Engineer: The target is a bifunctional inhibitor/plant lipid transfer protein/seed storage helical domain-containing protein, with this sequence: MAIMNINSMMVLAFFAMTGILISSDHVARGQGCQGDLQGLITQCARFVQRAGPQKDPSQECCSVIKSVDIPCVCKYITGEIEAVVDMGKVVHVAASCGKPLDHGMKCGSYTVP

The starting antibody Fv is: VH: QVQLQESGPGLVKPSETLSLTCTVSGFSVSGGSWHWVRQAPGKGLEWLGVILKNGLPIYNTPFTSRLTISVDTSKNQFSLKLSSVTAADTAVYYCARSRDEYLDHWGQGTLVTVSS VL: EIVLTQSPDFQSVTPKEKVTITCRASQSVGKNLHWYQQKPDQSPKLLIKHASTLVSGIPSRFSGSGSGTDFTLTINSLEAEDAATYYCQQGSSFLWTFGQGTKLEIK

This is the structural model for those sequences.
């Protein structure tokens, strides 16, 4: 009898939940982005919004960022998103979470310095 | 000229899924961003979420695990599914359009009651 | 979350009076603050966009002002048809929010 530890059960539950994100017809058309995109919005938006000072991201925000395919997410950075997001703060947050963006990477209309 | 009309069941049992459709006329659903807003009886407006023109859904924090917003371009419609409903989900549900940072057109609203 | 707090919650007013409703944001929203009117048993209707721009077809007795965190909706000579609940809304963040509403009644 194989005994699964709690981490293995959490991984299986995570894969089941990511199937829900892939089933989104318009967002997942062609493919869905790896990771928790709604979690990215709920945990990180306050650190990258245009209003207010630049802040270091929370542990919760960084956990989500480490799970997300950032190049894929950048394809969804359109005019509506660019209007509410400060891309300089995005660069800061990504670096602070140990996922610095590559020099010259395109994200919407923005090019990472 | 742009008109939005909500449709769907007015009564939903607790623990089931609330499902609504908004039919858009006079404007292509692919050209706008589409919102759901609800209003519990005697209460204020509560923003539930949006599906953006680029297809990205954004859900208000309390609803991230229960809410799905989707678009059907062939029928010029968008929809709401809210799973695991309780009596607290009883409200008038509005569909609405944005092309900017505000809601410029609203449906007439449909009352959904969650009751055994 | 950007919280919008309106004041007052309720006001009973006499026709022809000037009415002022305020909306305070918990952090700056710039001019990304909009006002809606909801008459009894009707859907909301946009009155003012971007703090101060009157929407086409809305009577000129309505005006809006403010920027940042403090915003005002003014009705300059209230009409009986203006009895409604008024909401402010911000679109500055990913997650939109409404104020709790201000109900105006006619004395």
């Amino acid at each position: 009898m194989a005994i699964m530890n709690i981490n293995s059960m959490m991984v299986l539950a995570f894969f089941a939940m990511t199937g829900i994100l892939i089933s989104s017809d318009h967002v997942a058309r062609g493919q869905g982005c790896q990771g928790d995109l709604q979690g990215l919005i709920t945990q990180c938006a306050r650190f990258v919004q245009r209003a207010g000072p630049q802040k270091d991201p929370s542990q919760e925000c960084c956990s989500v960022i480490k799970s997300v395919d950032i190049p894929c997410v950048c394809k969804y950075i359109t005019g509506e998103i660019e209007a509410v997001v400060d891309m300089g703060k995005v660069v800061h947050v990504a670096a602070s979470c140990g996922k610095p963006l590559d020099h010259g990477m395109k994200c919407g209309s923005y090019t990472v310095p | 000229q742009v008109q939005l009309q909500e449709s769907g069941p007015g009564l939903v049992k607790p623990s089931e899924t609330l499902s609504l459709t908004c039919t858009v006329s006079g404007f292509s659903v692919s050209g706008g961003s589409w919102h759901w807003v609800r209003q519990a009886p005697g209460k204020g407006l509560e923003w539930l979420g949006v599906i953006l023109k680029n297809g990205l859904p954004i859900y208000n924090t309390p609803f991230t695990s229960r809410l799905t917003i989707s678009v059907d371009t062939s029928k010029n419609q968008f929809s709401l599914k809210l799973s695991s409903v309780t009596a607290a989900d009883t409200a008038v549900y509005y569909c609405a359009r944005s092309r900017d940072e505000y809601l410029d057109h609203w449906g007439q609203g449909t009352l959904v009651t969650v009751s055994s | 979350e950007i919280v919008l707090t309106q004041s007052p919650d309720f006001q009973s007013v006499t026709p022809k009076e000037k009415v002022t409703i305020t909306c305070r944001a918990s952090q700056s929203v710039g001019k990304n603050l909009h006002w809606y009117q909801q008459k009894p048993d009707q859907s909301p209707k946009l009155l003012i966009k971007h703090a101060s721009t009157l929407v086409s077809g809305i009577p000129s007795r309505f005006s809006g002002s403010g920027s940042g965190t403090d915003f005002t909706l003014t009705i300059n000579s209230l009409e009986a048809e203006d009895a409604a609940t008024y909401y402010c809304q911000q679109g500055s963040s990913f997650l939109w929010t409404f104020g709790q509403g201000t109900k105006l009644e006619i004395k």

Analyst: All structures and effects on binding discussed here are computed predictions, not measurements.

Engineer: Numbering each chain sequentially, what does the swap VH S33K in CDR-H1 do?

Analyst: Predicted affinity falls. A small hydroxyl side chain becomes a long, positively charged one, but neither version is placed reliably on the target, so no contact can explain the drop. The starting design remains the baseline.

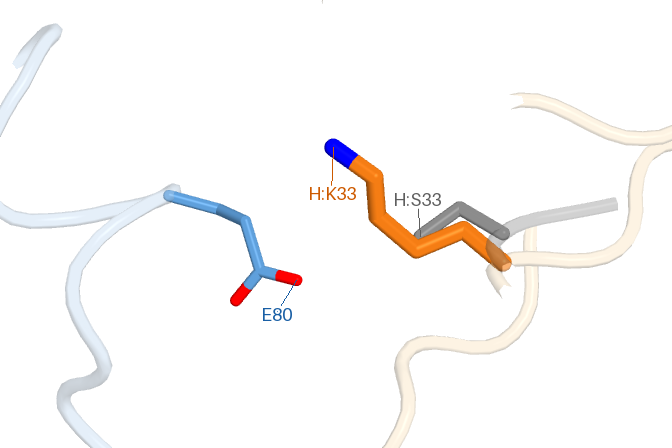
VH S33K with target E80, showing the old side chain in gray, the new one in orange and the target in blue. The close-ups each come from a single predicted structure, whose polar contacts are dashed; some don't hold up in repeat predictions, and the text doesn't count them.

Engineer: What about VH L52V, in CDR-H2?

Analyst: That candidate also has lower predicted affinity. Valine is still hydrophobic, but it is shorter and branches closer to the backbone. With the binding geometry uncertain, I can't say whether the lost reach matters. Leucine stays.

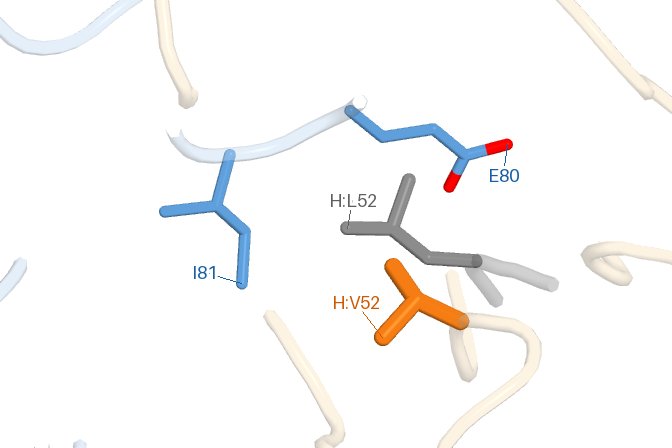
VH L52V with target E80 and I81.

Engineer: Further along that loop, how does VH I58S fare?

Analyst: Predicted affinity is lower than the baseline's. The swap trades a branched hydrocarbon for a small polar group, and again there is no dependable picture of the complex to interpret.

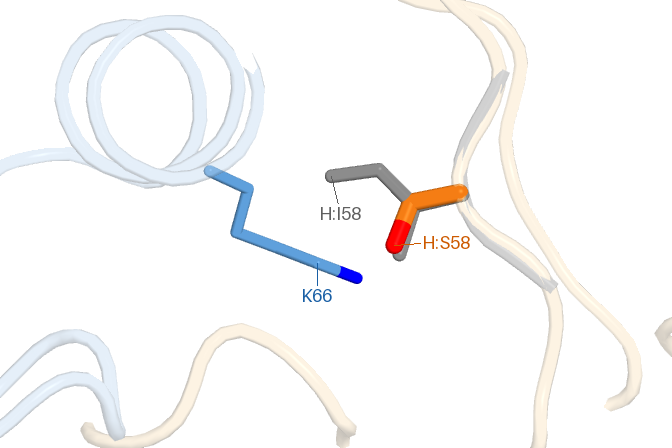
VH I58S with target K66, the old binder superimposed on the new pose.

Engineer: And VH I58M at the same position?

Analyst: Predicted affinity falls here too, with the placement still unresolved. Since methionine is nonpolar, hydrophobicity alone seems insufficient. The position may prefer isoleucine's stiffer, branched shape, though that is an inference from the two outcomes. The baseline keeps VH I58.

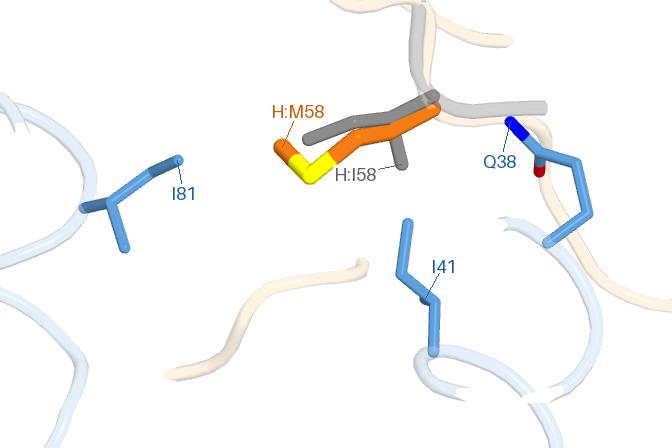
VH I58M with target Q38, I41 and I81.

Engineer: What happens with VL F94L, in CDR-L3?

Analyst: Predicted affinity rises sharply. With phenylalanine, the Fv has no convincing placement on the target. With leucine it has a defined one, in which VL L94 nestles against target I41, V84 and V85. These residues form an aliphatic patch from two separate stretches of the target chain. Leucine plausibly fits that patch where a rigid, larger aromatic ring cannot. This candidate becomes the baseline.

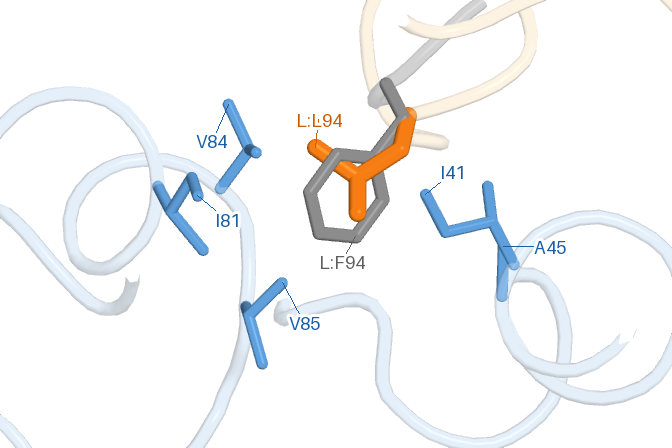
VL F94L with target I41, A45, I81, V84 and V85.

Engineer: How about VL S28T in CDR-L1 together with VL S92M in CDR-L3?

Analyst: The pair gives lower predicted affinity. In the baseline, both serines hydrogen-bond to Q49 in a target loop, the VL S28 bond being a backbone one. Afterward, VL T28 rests on target A51, while VL M92 only grazes target A51 and V84.

The Fv also shifts. VL Q27 gains a hydrogen bond to target Q49, but VH L52 and VH E101 lose their packing on target E80 and V84, respectively, and VH K53 loses its backbone bond to target E80. The added bulk may displace the Fv, though neither swap can be blamed alone. Both serines stay.

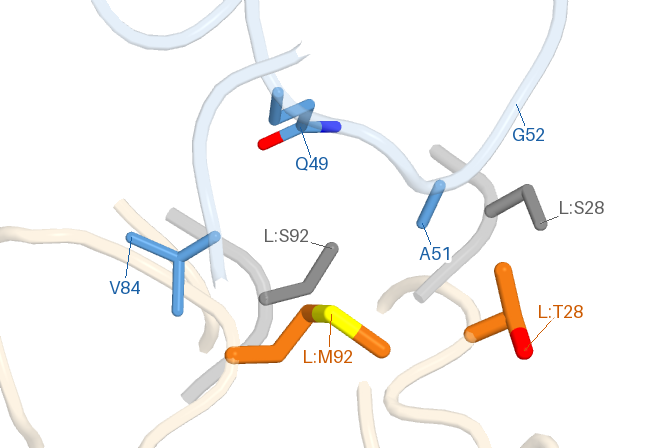
VL S28T and VL S92M with target Q49, A51, G52 and V84.

Engineer: What does VL S93Y do in CDR-L3?

Analyst: Predicted affinity falls. The serine lightly brushes target A45, R46 and Q49, whereas tyrosine lies firmly against A45 and Q49. However, the Fv moves, breaking the hydrogen bonds from VL Q27 to the target's R46 backbone and from VL S92 to target Q49. Making room for the ring appears to cost more than its packing returns, so the baseline stands.

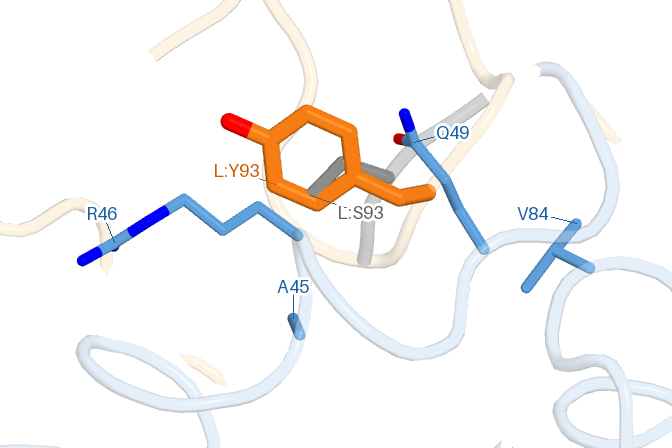
VL S93Y with target A45, R46, Q49 and V84.

Engineer: Suppose VH D100E in CDR-H3 is combined with VL G30L in CDR-L1.

Analyst: Predicted affinity is higher. VH position 100 makes no consistent target contact with either acidic residue. At VL position 30, glycine scarcely reaches target A51, while leucine supplies a nonpolar surface that packs against it.

As the Fv repositions, VH L56 meets target Y76, and VL Q27 trades its hydrogen bond to the target's R46 backbone for one to Q49. VL S28 and S92 lose their bonds to target Q49, so those bonds seem dispensable. The new leucine packing is the most visible explanation, but the swaps aren't separated. Both enter the baseline.

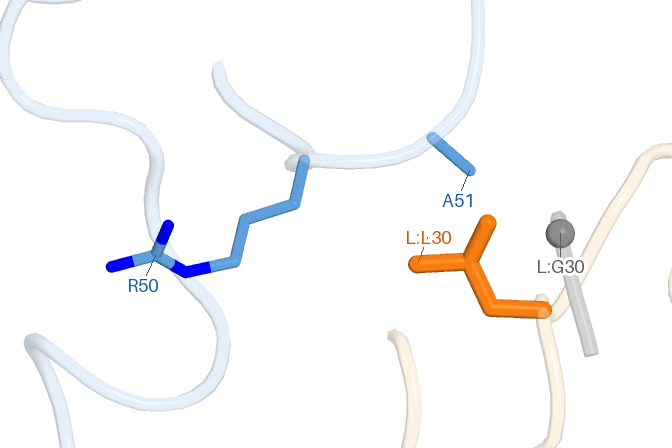
VL G30L with target R50 and A51.

Engineer: Back in CDR-H2, what comes of VH P57S?

Analyst: It lowers predicted affinity. Both residues make a backbone hydrogen bond to target Q38, so the contacts don't account for the difference. Proline restricts backbone motion and may hold the loop in a useful shape. It stays in place.

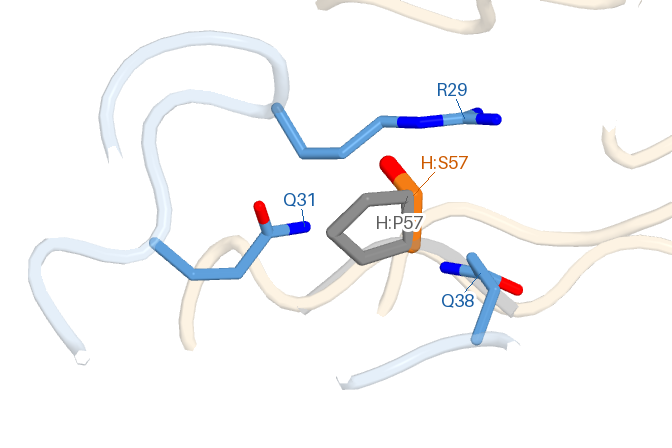
VH P57S with target R29, Q31 and Q38.

Engineer: And VL S92N on its own?

Analyst: Predicted affinity is lower. In the current baseline, this serine only skims target V84. Asparagine adds glancing contacts with target Q49 and A51 but forms no hydrogen bond to them, which leaves the cause unclear. A preference for a small residue would fit both this candidate and the earlier one carrying methionine. Serine is retained.

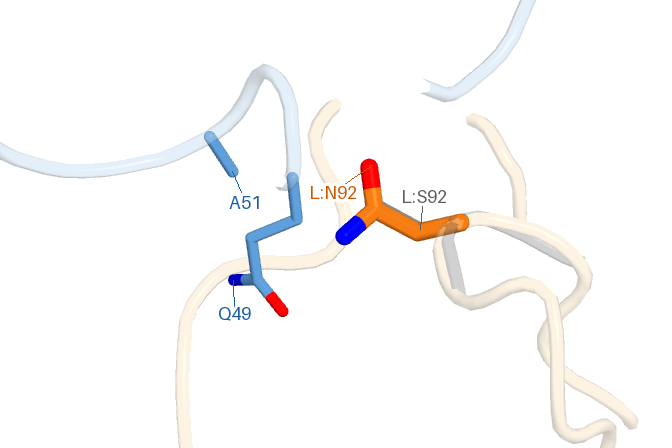
VL S92N with target Q49 and A51.

Engineer: How do the CDR-H2 swaps VH L52H and VH P57Q do together?

Analyst: Predicted affinity falls steeply. VH L52 packs against target E80 and I81, and histidine keeps both contacts while adding a hydrogen bond to E80. VH Q57 preserves the backbone bond to target Q38.

The wider interface rearranges, however. VH S98 gains a hydrogen bond to target E80 as VH K53 loses its backbone bond there, VH L56 leaves target Y76, and VL L94 exchanges target I41 for I81. Losing proline's rigidity or disturbing the hydrophobic packing could outweigh the new bonds, but each swap's share is unknown. Neither is carried forward.

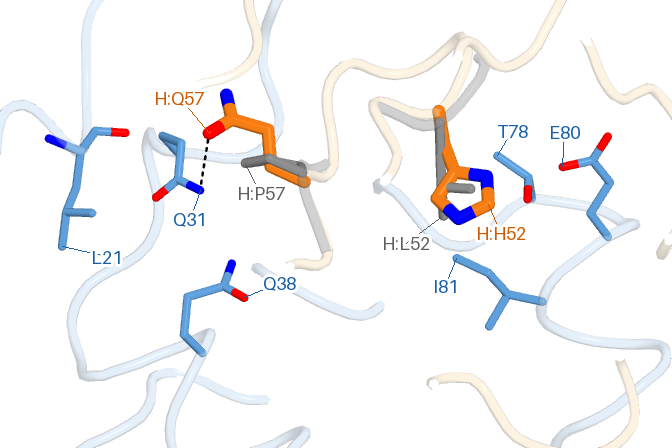
VH L52H and VH P57Q with target L21, Q31, Q38, T78, E80 and I81, the old binder superimposed on the new pose.

Engineer: What is the effect of VL L30W in CDR-L1?

Analyst: The candidate comes out lower in predicted affinity. Leucine sits against target A51, and tryptophan covers both R50 and A51. That broader contact doesn't explain a loss. Perhaps the bulky, rigid indole fits this target loop less comfortably than leucine, which the baseline keeps.

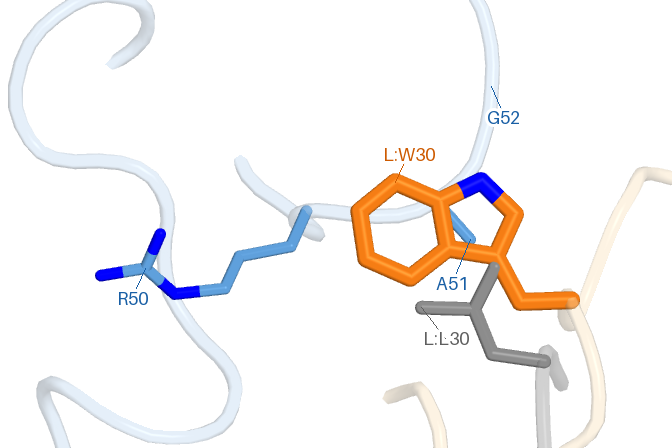
VL L30W with target R50, A51 and G52.

Engineer: In CDR-H3, what about VH E101Q?

Analyst: Predicted affinity rises. Glutamate and glutamine both pack against target V84, and VH K53 actually loses its backbone hydrogen bond to target E80, so the contacts alone don't show why. The swap keeps nearly the same shape while removing a negative charge. That may ease repulsion from target E80 or reduce the cost of shedding water beside the nonpolar V84. VH Q101 joins the baseline.

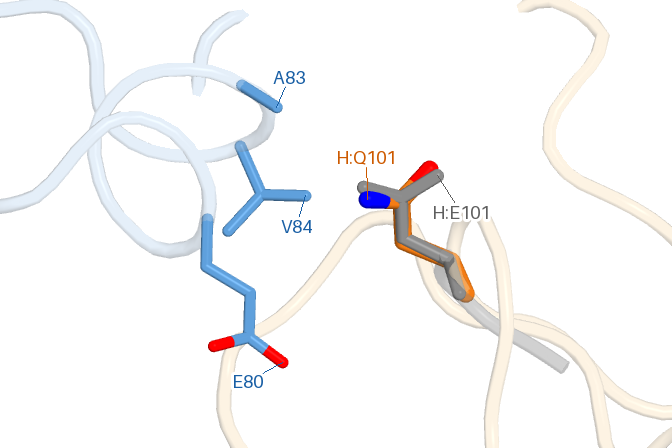
VH E101Q with target E80, A83 and V84.

Engineer: How does VL N32L in CDR-L1 compare?

Analyst: Predicted affinity is essentially unchanged. Either side chain makes only marginal contact with target V84, so leucine probably buries too little surface to benefit from being hydrophobic. Asparagine stays.

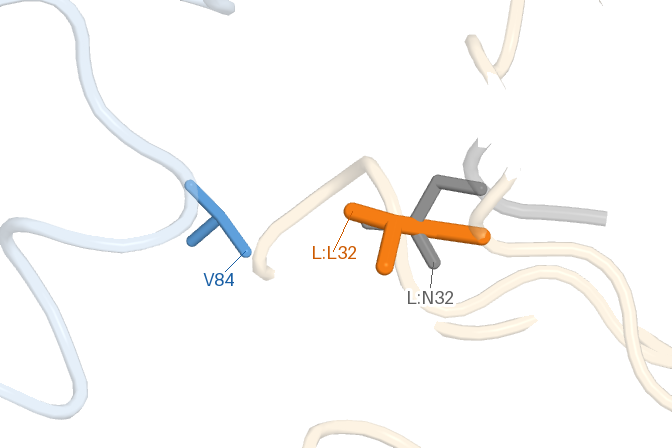
VL N32L with target V84.

Engineer: And VH L52Y in CDR-H2?

Analyst: Predicted affinity holds about level. Tyrosine packs against target E80 and I81 as leucine does, and VH S98 picks up a hydrogen bond to E80 without an evident net benefit. The position seems to have room for an aromatic ring, so size alone is unlikely to explain the histidine candidate's result. The baseline keeps leucine.

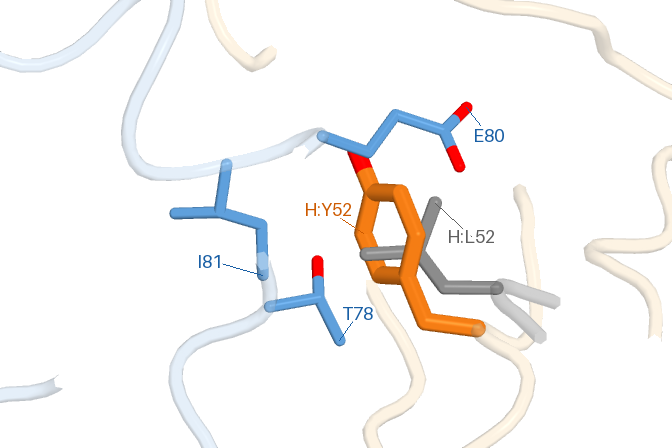
VH L52Y with target T78, E80 and I81.

Engineer: Which design is best overall?

Analyst: The one carrying VL F94L, VL G30L, VH D100E and VH E101Q. Its predicted affinity is far higher than the starting design's, and its interface is modelled with confidence. Its sequence is: VH: QVQLQESGPGLVKPSETLSLTCTVSGFSVSGGSWHWVRQAPGKGLEWLGVILKNGLPIYNTPFTSRLTISVDTSKNQFSLKLSSVTAADTAVYYCARSREQYLDHWGQGTLVTVSS VL: EIVLTQSPDFQSVTPKEKVTITCRASQSVLKNLHWYQQKPDQSPKLLIKHASTLVSGIPSRFSGSGSGTDFTLTINSLEAEDAATYYCQQGSSLLWTFGQGTKLEIK

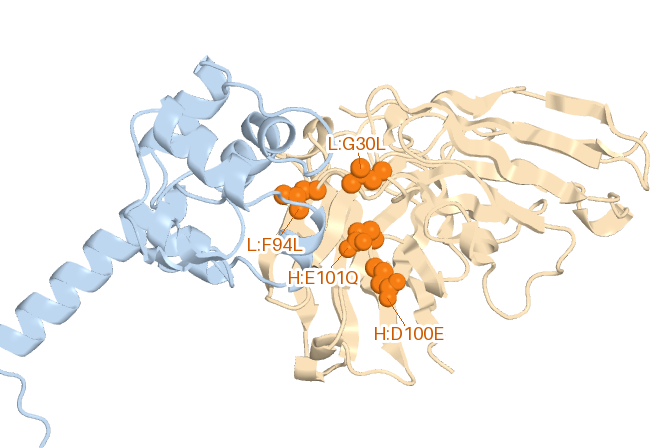
The whole final complex, with the target in pale blue, the binder in pale orange and side chains that differ from the start as orange spheres.

Engineer: So what does this target want from a binder?

Analyst: The predictions favor well-fitted aliphatic side chains on its hydrophobic surface. The clearest case is leucine at VL 94, against target I41, V84 and V85. VL L95 and VH I58 also cover target I41, while VH 52 accepts leucine or tyrosine against target E80 and I81. Neutral glutamine is preferred to glutamate at VH 101, beside target V84. Leucine at VL 30 lies against target R50 and A51 in the best design, though its gain over glycine is seen only alongside VH D100E.

Polar contacts surround that packing. VH S33 hydrogen-bonds to target E80, VH N54 to the backbone of target Y76, and VL Q27 and S93 to target Q49. VH P57 and Y59 make backbone bonds to target Q38, and the framework residue VH T61 rests on target T42.

The predictions favor keeping serine at VH 33, VL 92 and VL 93, proline at VH 57 and isoleucine at VH 58. They disfavor valine at VH 52 and the aromatic residues tried at VL 30, 93 and 94. An added contact or hydrogen bond doesn't reliably raise predicted affinity, especially when the Fv shifts away from its existing hydrophobic packing.